Engineer: The target is the Helicobacter pimelyl-ACP methyl ester esterase BioV: MRFFSGFGFVNESVLFEEWLLKGAYDVSGFSMGAIKAIEYAYNEILQQRRINSLLLFSPCMLAHKSLAFKRLQLSSFQKDPQSYMDNFYQEVGLSAQLERFKKEGSLEELEFLLNYKYSDSIIRLLLEKGVKIEVFIGLKDKITDIQALLEFFMPLVQVWQFKDCNHLLQKS

The starting nanobody, numbered sequentially along its chain, is: QVQLVESGGGLVRTGGSLRLSCAASGSSSRDLPMKWYRQAPGLQREWIATIYSSGLILYASSVEGRFTGSRENEETVYLYLNNLEPEDTAVYYCEVRIRGERQSYWGQGTQVTVSS

Predicted starting complex, target first:
Amino acid sequence: MRFFSGFGFVNESVLFEEWLLKGAYDVSGFSMGAIKAIEYAYNEILQQRRINSLLLFSPCMLAHKSLAFKRLQLSSFQKDPQSYMDNFYQEVGLSAQLERFKKEGSLEELEFLLNYKYSDSIIRLLLEKGVKIEVFIGLKDKITDIQALLEFFMPLVQVWQFKDCNHLLQKS
Amino acid sequence: QVQLVESGGGLVRTGGSLRLSCAASGSSSRDLPMKWYRQAPGLQREWIATIYSSGLILYASSVEGRFTGSRENEETVYLYLNNLEPEDTAVYYCEVRIRGERQSYWGQGTQVTVSS
């Protein structure tokens, strides 16, 4: 099993234990890590290697945001990374019991997630090659654009929607 | 294929303590989080704690500091209820969701009654 962590997080895979698969060809990712999981699975399939499943927890979709929004995010991080991360964790809904999973994010990571454009052709290729894809979305998530996620993924794959869950798929 | 059985409830005075247990049958519950809930008369079911297979335990704010979860093994979890108050009176349930299923499995519940 391969798990890709989210922006600002480390070792948080346990929080998704209820859904995670344990096989050698099972891939998953949270937030920014969902993007990395897609890219990893795509690269493996292009190299004719096997992927069984791809589980995407709270994928981050922000590329459609205005240039001004993105520049503000990057400049705010550069000016005071710790203050930016504190605000980010508050928007995530991170409880005190989950602070053990914090990891300082990087500017490179932030720029990556703000500008990543999801490709339906990549998803369709993975499905065509037999990869089982499921997406998990908390409807109280304040980090990503929930409507954009639903519009992109619902026509393509199984999407699980959790009415009362935040970005970590936790009730807050 | 999964059956959950709660036990350890009873009548206790304010300030007292109880140990609840939840035993799972059916090996498909291994490597899954087990959750504790409670339901007082006339109220909605309230999440109390999640006990992950790793030993990580998350608590609702209403019980944090008074209740302690633990996992004895892959099949059995405990909930230690300390400093009980009358508002803790409820039926206590454990719950597990099997991978790939939309529905959860629930035990029958065990009654906890706290007298003043």

Analyst: Every structure and binding effect here, however plausible, is computed rather than measured.

Engineer: The first round is L32->I, in the binder's CDR1, where leucine only grazes target E17 and E18. What happens?

Analyst: The edit is predicted to be harmless but no help, so the starting design remains the incumbent. Isoleucine grazes the same pair, which probably leaves its shape little to influence.

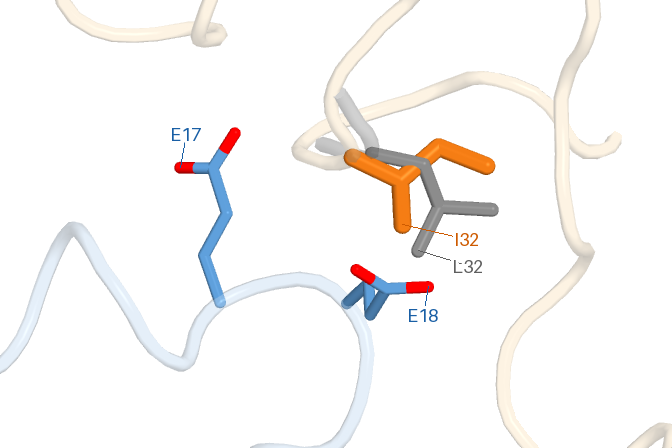
Binder edit L32->I beside target E17 and E18, with the old side chain gray, the new one orange and target residues blue. Throughout, dashed lines are the polar contacts of just the one model drawn; some don't hold up in repeat predictions, and the text doesn't count them.

Engineer: What about I57->T in CDR2? The isoleucine hardly reaches target Q97.

Analyst: It is predicted to improve binding, and T57 joins the incumbent. Threonine has equally little contact with Q97, so the contacts don't explain the gain.

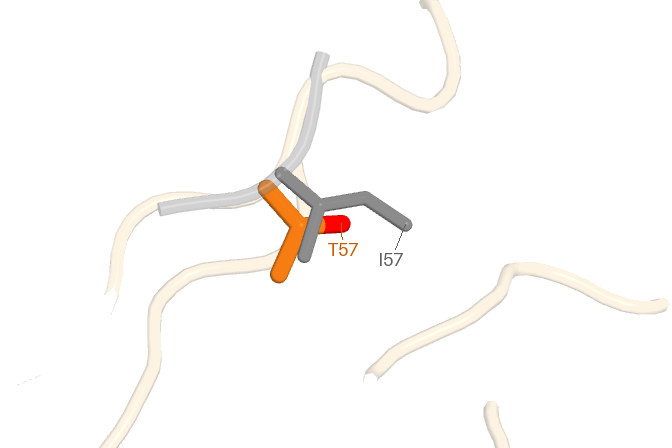
Binder edit I57->T, with no target residue near enough to draw.

Engineer: Next is Y52->A + L58->A, both in CDR2. The tyrosine lies against target V14, L15 and E17, and the leucine against target Q97 and L98.

Analyst: The modelled interface deteriorates sharply, and the variant cannot be placed reliably on the target. Alanines probably strip away too much packing surface, though this round cannot divide the blame.

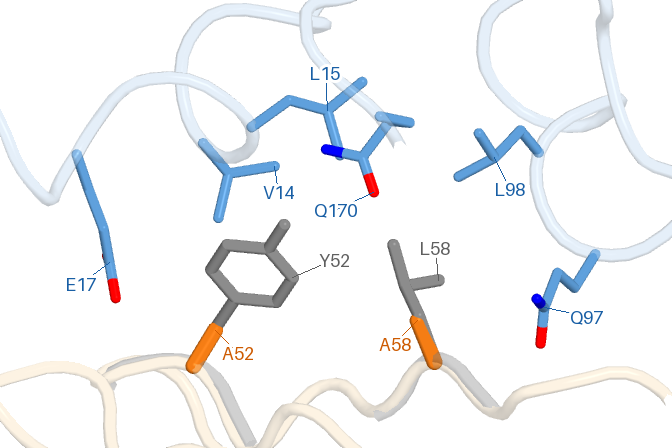
Binder edits Y52->A + L58->A laid onto the earlier design's pose, with target V14, L15, E17, Q97 and L98.

Engineer: Binder L56 rests against target R100 and F101. How does L56->Q fare?

Analyst: It is inferior by the score. Glutamine touches target V14 and hydrogen-bonds to R100, but gives up F101. The new bond apparently doesn't repay the loss of hydrophobic contact with that ring.

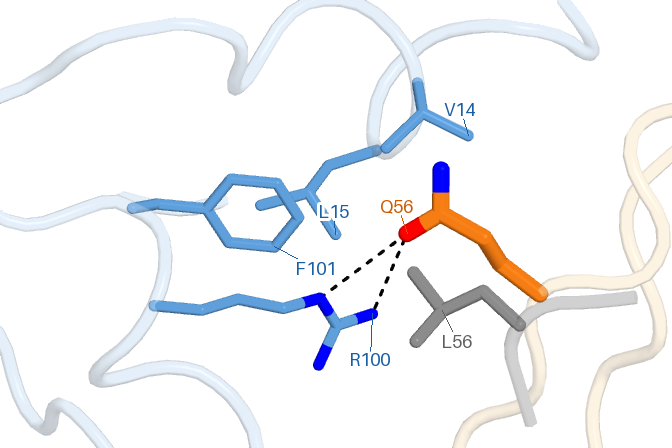
Binder edit L56->Q among target V14, L15, R100 and F101.

Engineer: Now P33->R + R99->G. The CDR1 proline sits against target E17 and E18. The CDR3 arginine hydrogen-bonds to the target backbone at E17 and L20, near positively charged K22.

Analyst: Together they are predicted to impair binding severely. Binder R33 keeps the packing and forms a salt bridge with E18, and binder R102 gains one with target E134, but G99 scarcely meets the target. Losing the backbone hydrogen bonds may outweigh those gains, or R33 may be too bulky.

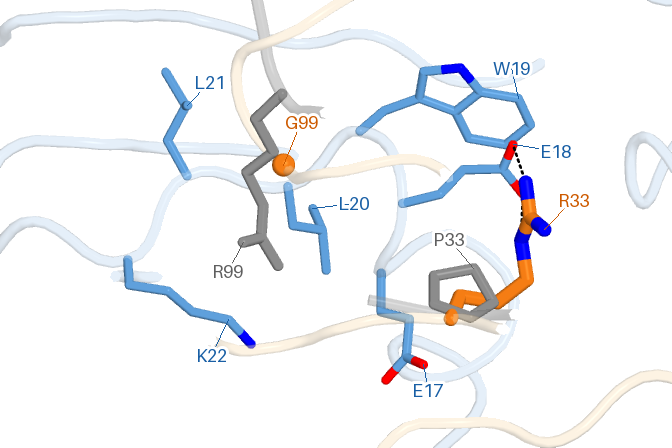
Binder edits P33->R + R99->G along target E17 through K22.

Engineer: And S29->F + P33->V? The serine has no lasting target contact, while the proline again touches target E17 and E18.

Analyst: The modelled interface improves, and both edits enter the incumbent. V33 covers the same glutamates, and F29 finds no steady partner. Binder W47 and L56 gain contact with target K171 and V14, respectively. Valine's location makes it the likelier contributor, but neither edit is isolated.

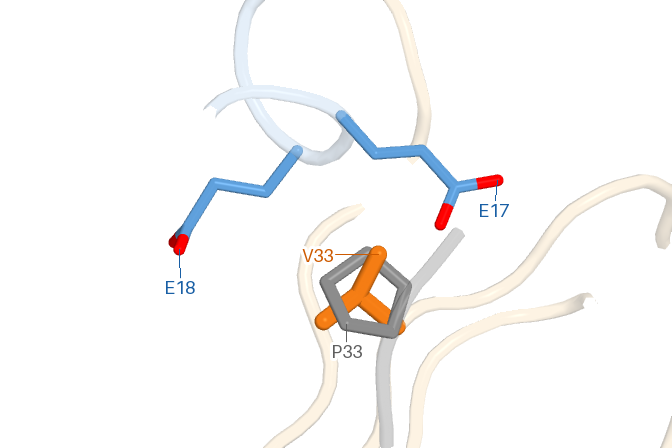
Binder edit P33->V against target E17 and E18.

Engineer: What follows from D31->H + V33->H? The aspartate forms a salt bridge with target K22 while lying near negatively charged E17, and the valine contacts target E17 and E18.

Analyst: This pair is far inferior by the score. H31 only brushes K22, while H33 still meets both glutamates. The lost salt bridge, an awkward ring at 33, or both could be responsible.

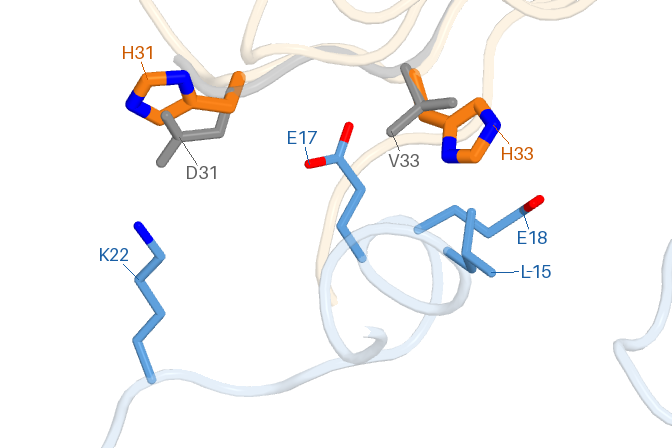
Binder edits D31->H + V33->H near target L15, E17, E18 and K22.

Engineer: In the incumbent, Y52 leans on target V14 and L15. What does Y52->Q do?

Analyst: It is predicted to be very harmful. Glutamine reaches target V14 and E17 but loses L15. These hydrophobic helix residues seem to suit a broad aromatic ring better than a slim polar chain.

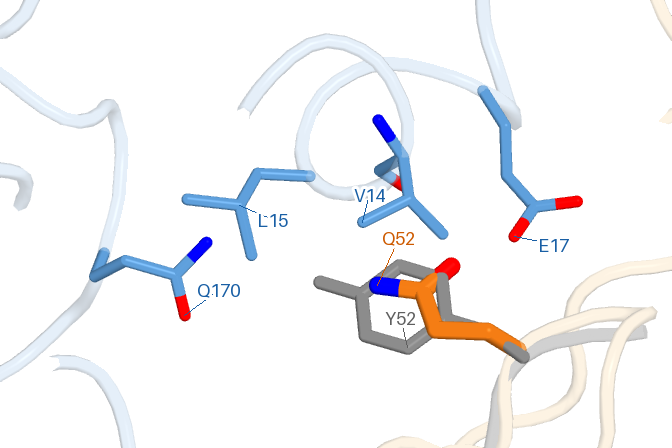
Binder edit Y52->Q with target V14, L15, E17 and Q170.

Engineer: Consider R97->P + R99->K in CDR3. R97 contacts target W19 and forms a salt bridge with E18. R99 now pairs with target E17, hydrogen-bonds to the L20 backbone and touches K22.

Analyst: The modelled interface holds about level, and the incumbent stays. P97 touches E18 without a salt bridge, while K99 hydrogen-bonds to the backbone of E17 and L20. Lysine plausibly does much of arginine's job, and the bridge from 97 looks dispensable in this combination.

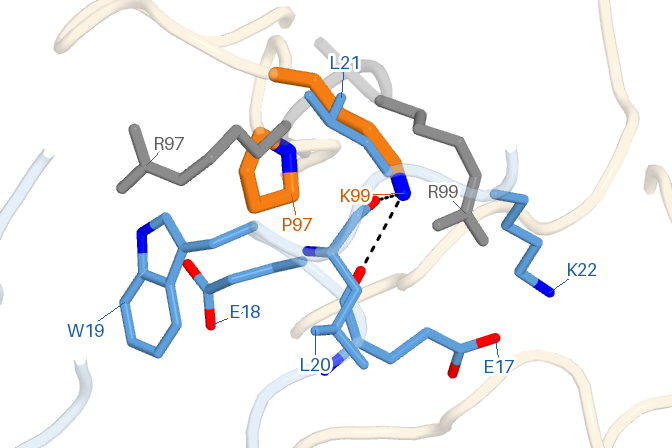
Binder edits R97->P + R99->K beside target E17 through K22.

Engineer: How about Y52->L + S53->V? The tyrosine covers target V14 and L15, and the serine hydrogen-bonds to target E17 through both backbone and side chain.

Analyst: They are predicted to impair binding greatly. L52 meets V14 and E17 but misses L15. V53 rests on E17 and keeps the backbone bond, but has no hydroxyl for the other. Either loss could matter.

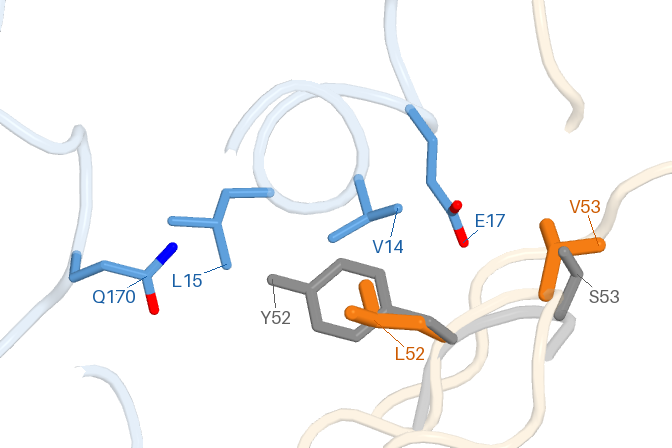
Binder edits Y52->L + S53->V facing target V14, L15 and E17.

Engineer: Then R97->D + R102->L. R97 lies against target E18 and W19, pairing with the glutamate. R102 forms a salt bridge with target E134 and lies against W160.

Analyst: The modelled interface deteriorates badly. D97 brings a negative charge close to E18, and L102 keeps W160 but loses the E134 bridge. Since proline at 97 is tolerated alongside K99, repulsion or the loss at 102 seems a likelier cause than the missing E18 bridge alone.

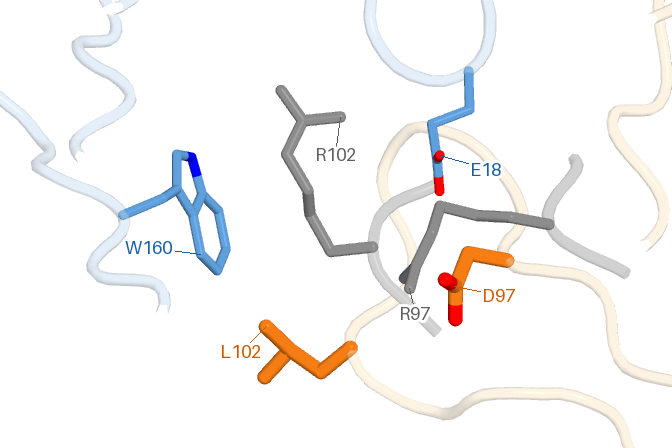
Binder edits R97->D + R102->L near target E18 and W160, with the old binder laid onto the new pose.

Engineer: What about R99->E alone? That arginine engages target E17, K22 and the backbone of L20.

Analyst: The charge reversal is predicted to be harmful. Glutamate only skims L20 and K22. It can neither pair with E17 nor donate a hydrogen bond to a backbone carbonyl, which probably explains the decline.

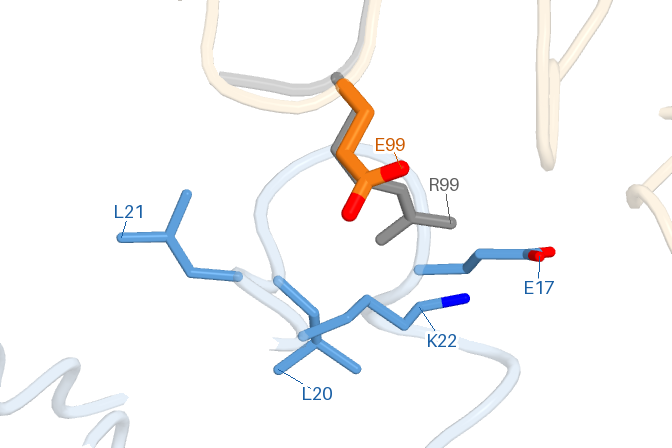
Binder edit R99->E with target E17, L20, L21 and K22.

Engineer: Binder S53 holds target E17 by backbone and side-chain hydrogen bonds. What comes of S53->N?

Analyst: By the score, the variant is inferior. Asparagine retains only the backbone bond, as valine does. Polarity alone seems insufficient, and serine's short hydroxyl may have just the reach this glutamate needs.

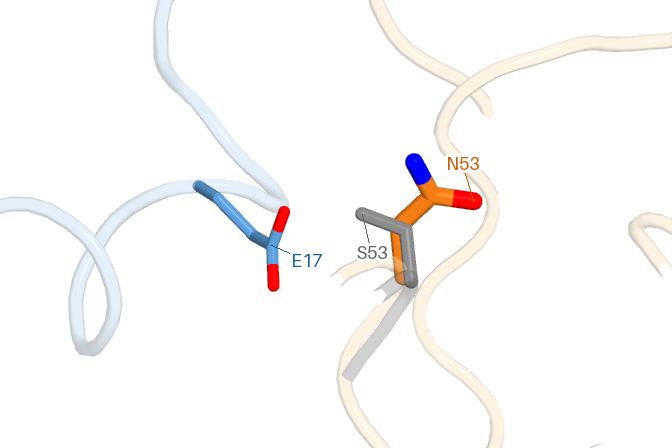
Binder edit S53->N next to target E17.

Engineer: And Y52->R, replacing the ring that sits on target V14 and L15?

Analyst: That is predicted to impair binding severely, and no dependable bound arrangement emerges. A flexible, charged chain presumably cannot replace the ring on this hydrophobic patch, even with target glutamates nearby.

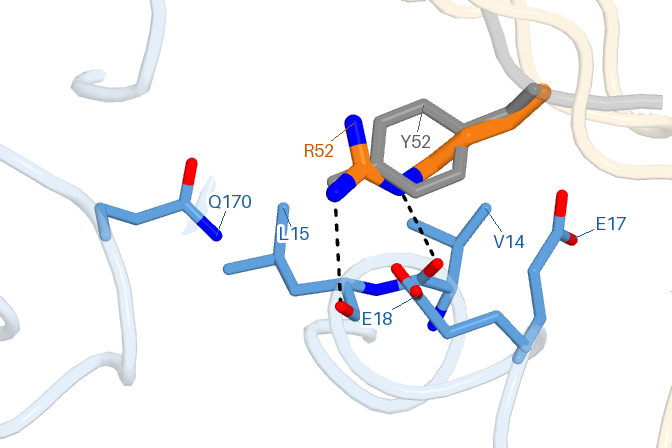
Binder edit Y52->R with target V14, L15, E17 and E18.

Engineer: Binder V33 nestles against target E17 and E18. How does V33->Y compare?

Analyst: It is far inferior by the score. Tyrosine touches the same pair, while binder L56 loses target V14. A large ring may crowd the site and shift the neighboring loop, consistent with the variants carrying histidine or arginine here.

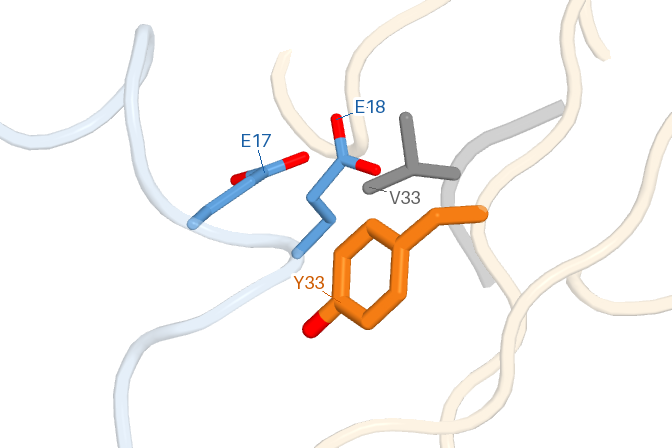
Binder edit V33->Y beside target E17 and E18.

Engineer: Next comes L58->N, where the leucine contacts target Q97 and L98.

Analyst: The swap is predicted to be harmless, without displacing the incumbent. Asparagine keeps L98 and hydrogen-bonds to target S95 and Q170, while binder Y59 loses its backbone bond to Q97. The gains and losses may roughly cancel.

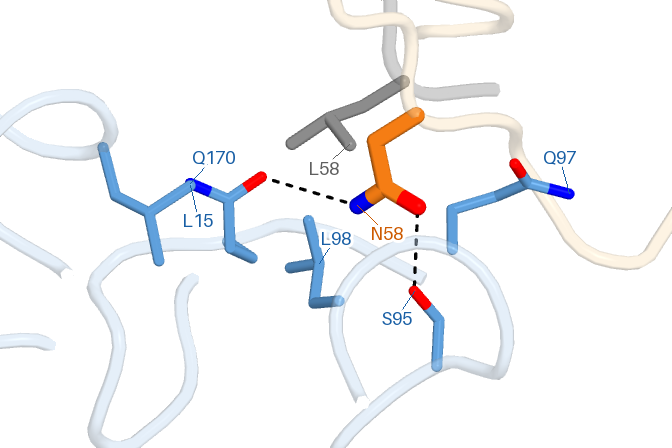
Binder edit L58->N among target S95, Q97, L98 and Q170.

Engineer: What does V33->I do at the valine's contact with target E17 and E18?

Analyst: It is superior by the score and becomes the incumbent. Isoleucine meets the same glutamates, while binder Y52 gains packing against E17, and binder R99 against target E17 and L20. One extra carbon probably fills the space more snugly without a ring's bulk.

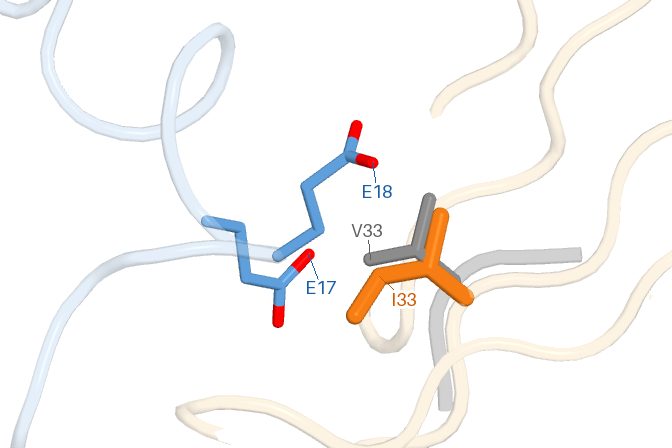
Binder edit V33->I against target E17 and E18.

Engineer: And Y59->F + R99->M? The tyrosine's backbone hydrogen-bonds to target Q97. The arginine lies along target E17, L20 and K22, and bonds to the backbone of L20 and L21.

Analyst: The combination is predicted to be very harmful. F59 keeps its backbone bond, and M99 keeps the packing but loses the hydrogen bonds. That points toward position 99, in line with the glutamate result, though a cost from removing the tyrosine hydroxyl cannot be excluded.

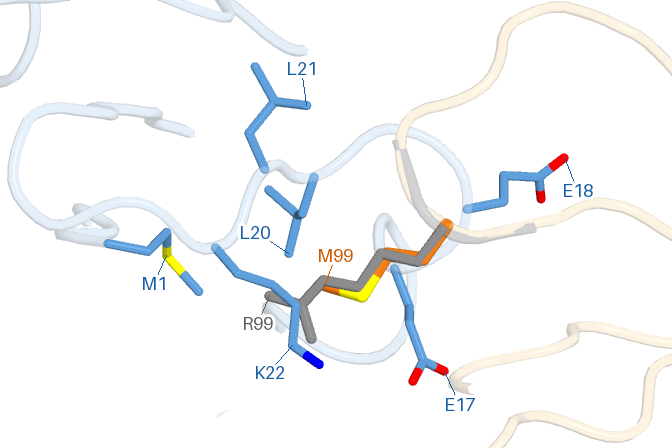
Binder edit R99->M near target E17, L20, L21 and K22.

Engineer: Which design comes out best overall?

Analyst: The one carrying S29->F + P33->I + I57->T, which is far superior to the start by the score and has a confidently modelled interface: QVQLVESGGGLVRTGGSLRLSCAASGSSFRDLIMKWYRQAPGLQREWIATIYSSGLTLYASSVEGRFTGSRENEETVYLYLNNLEPEDTAVYYCEVRIRGERQSYWGQGTQVTVSS

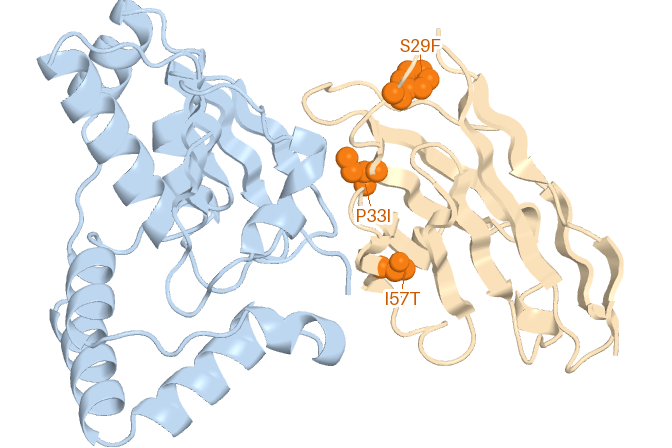
The whole final complex, with the target pale blue, the binder pale orange and side chains that differ from the start as orange spheres.

Engineer: So what does this target want from a binder?

Analyst: The predictions favor a close fit along target V14 through K22. Binder position 52 wants tyrosine over target V14 and L15, though no other aromatic is tried. Position 33 favors a medium, branched hydrophobic side chain against target E17 and E18, with isoleucine ahead of valine. Position 53 favors serine's small hydroxyl for E17, and 99 a long, positive hydrogen-bond donor that reaches the target backbone around L20.

Around that core, the favored design keeps leucine at 56 and salt bridges from binder D31, K35, R97 and R102 to target K22, E18, E18 and E134, respectively, although no round isolates those bridges. Binder positions 32 and 58 accept isoleucine and asparagine, respectively, and 57 prefers threonine to isoleucine.

On the binder, the predictions argue against removing the ring at 52, placing very bulky residues at 33, putting glutamine at 56, giving up side-chain hydrogen bonds at 53 or 99, and bringing negative charge to 99 or, less certainly, 97.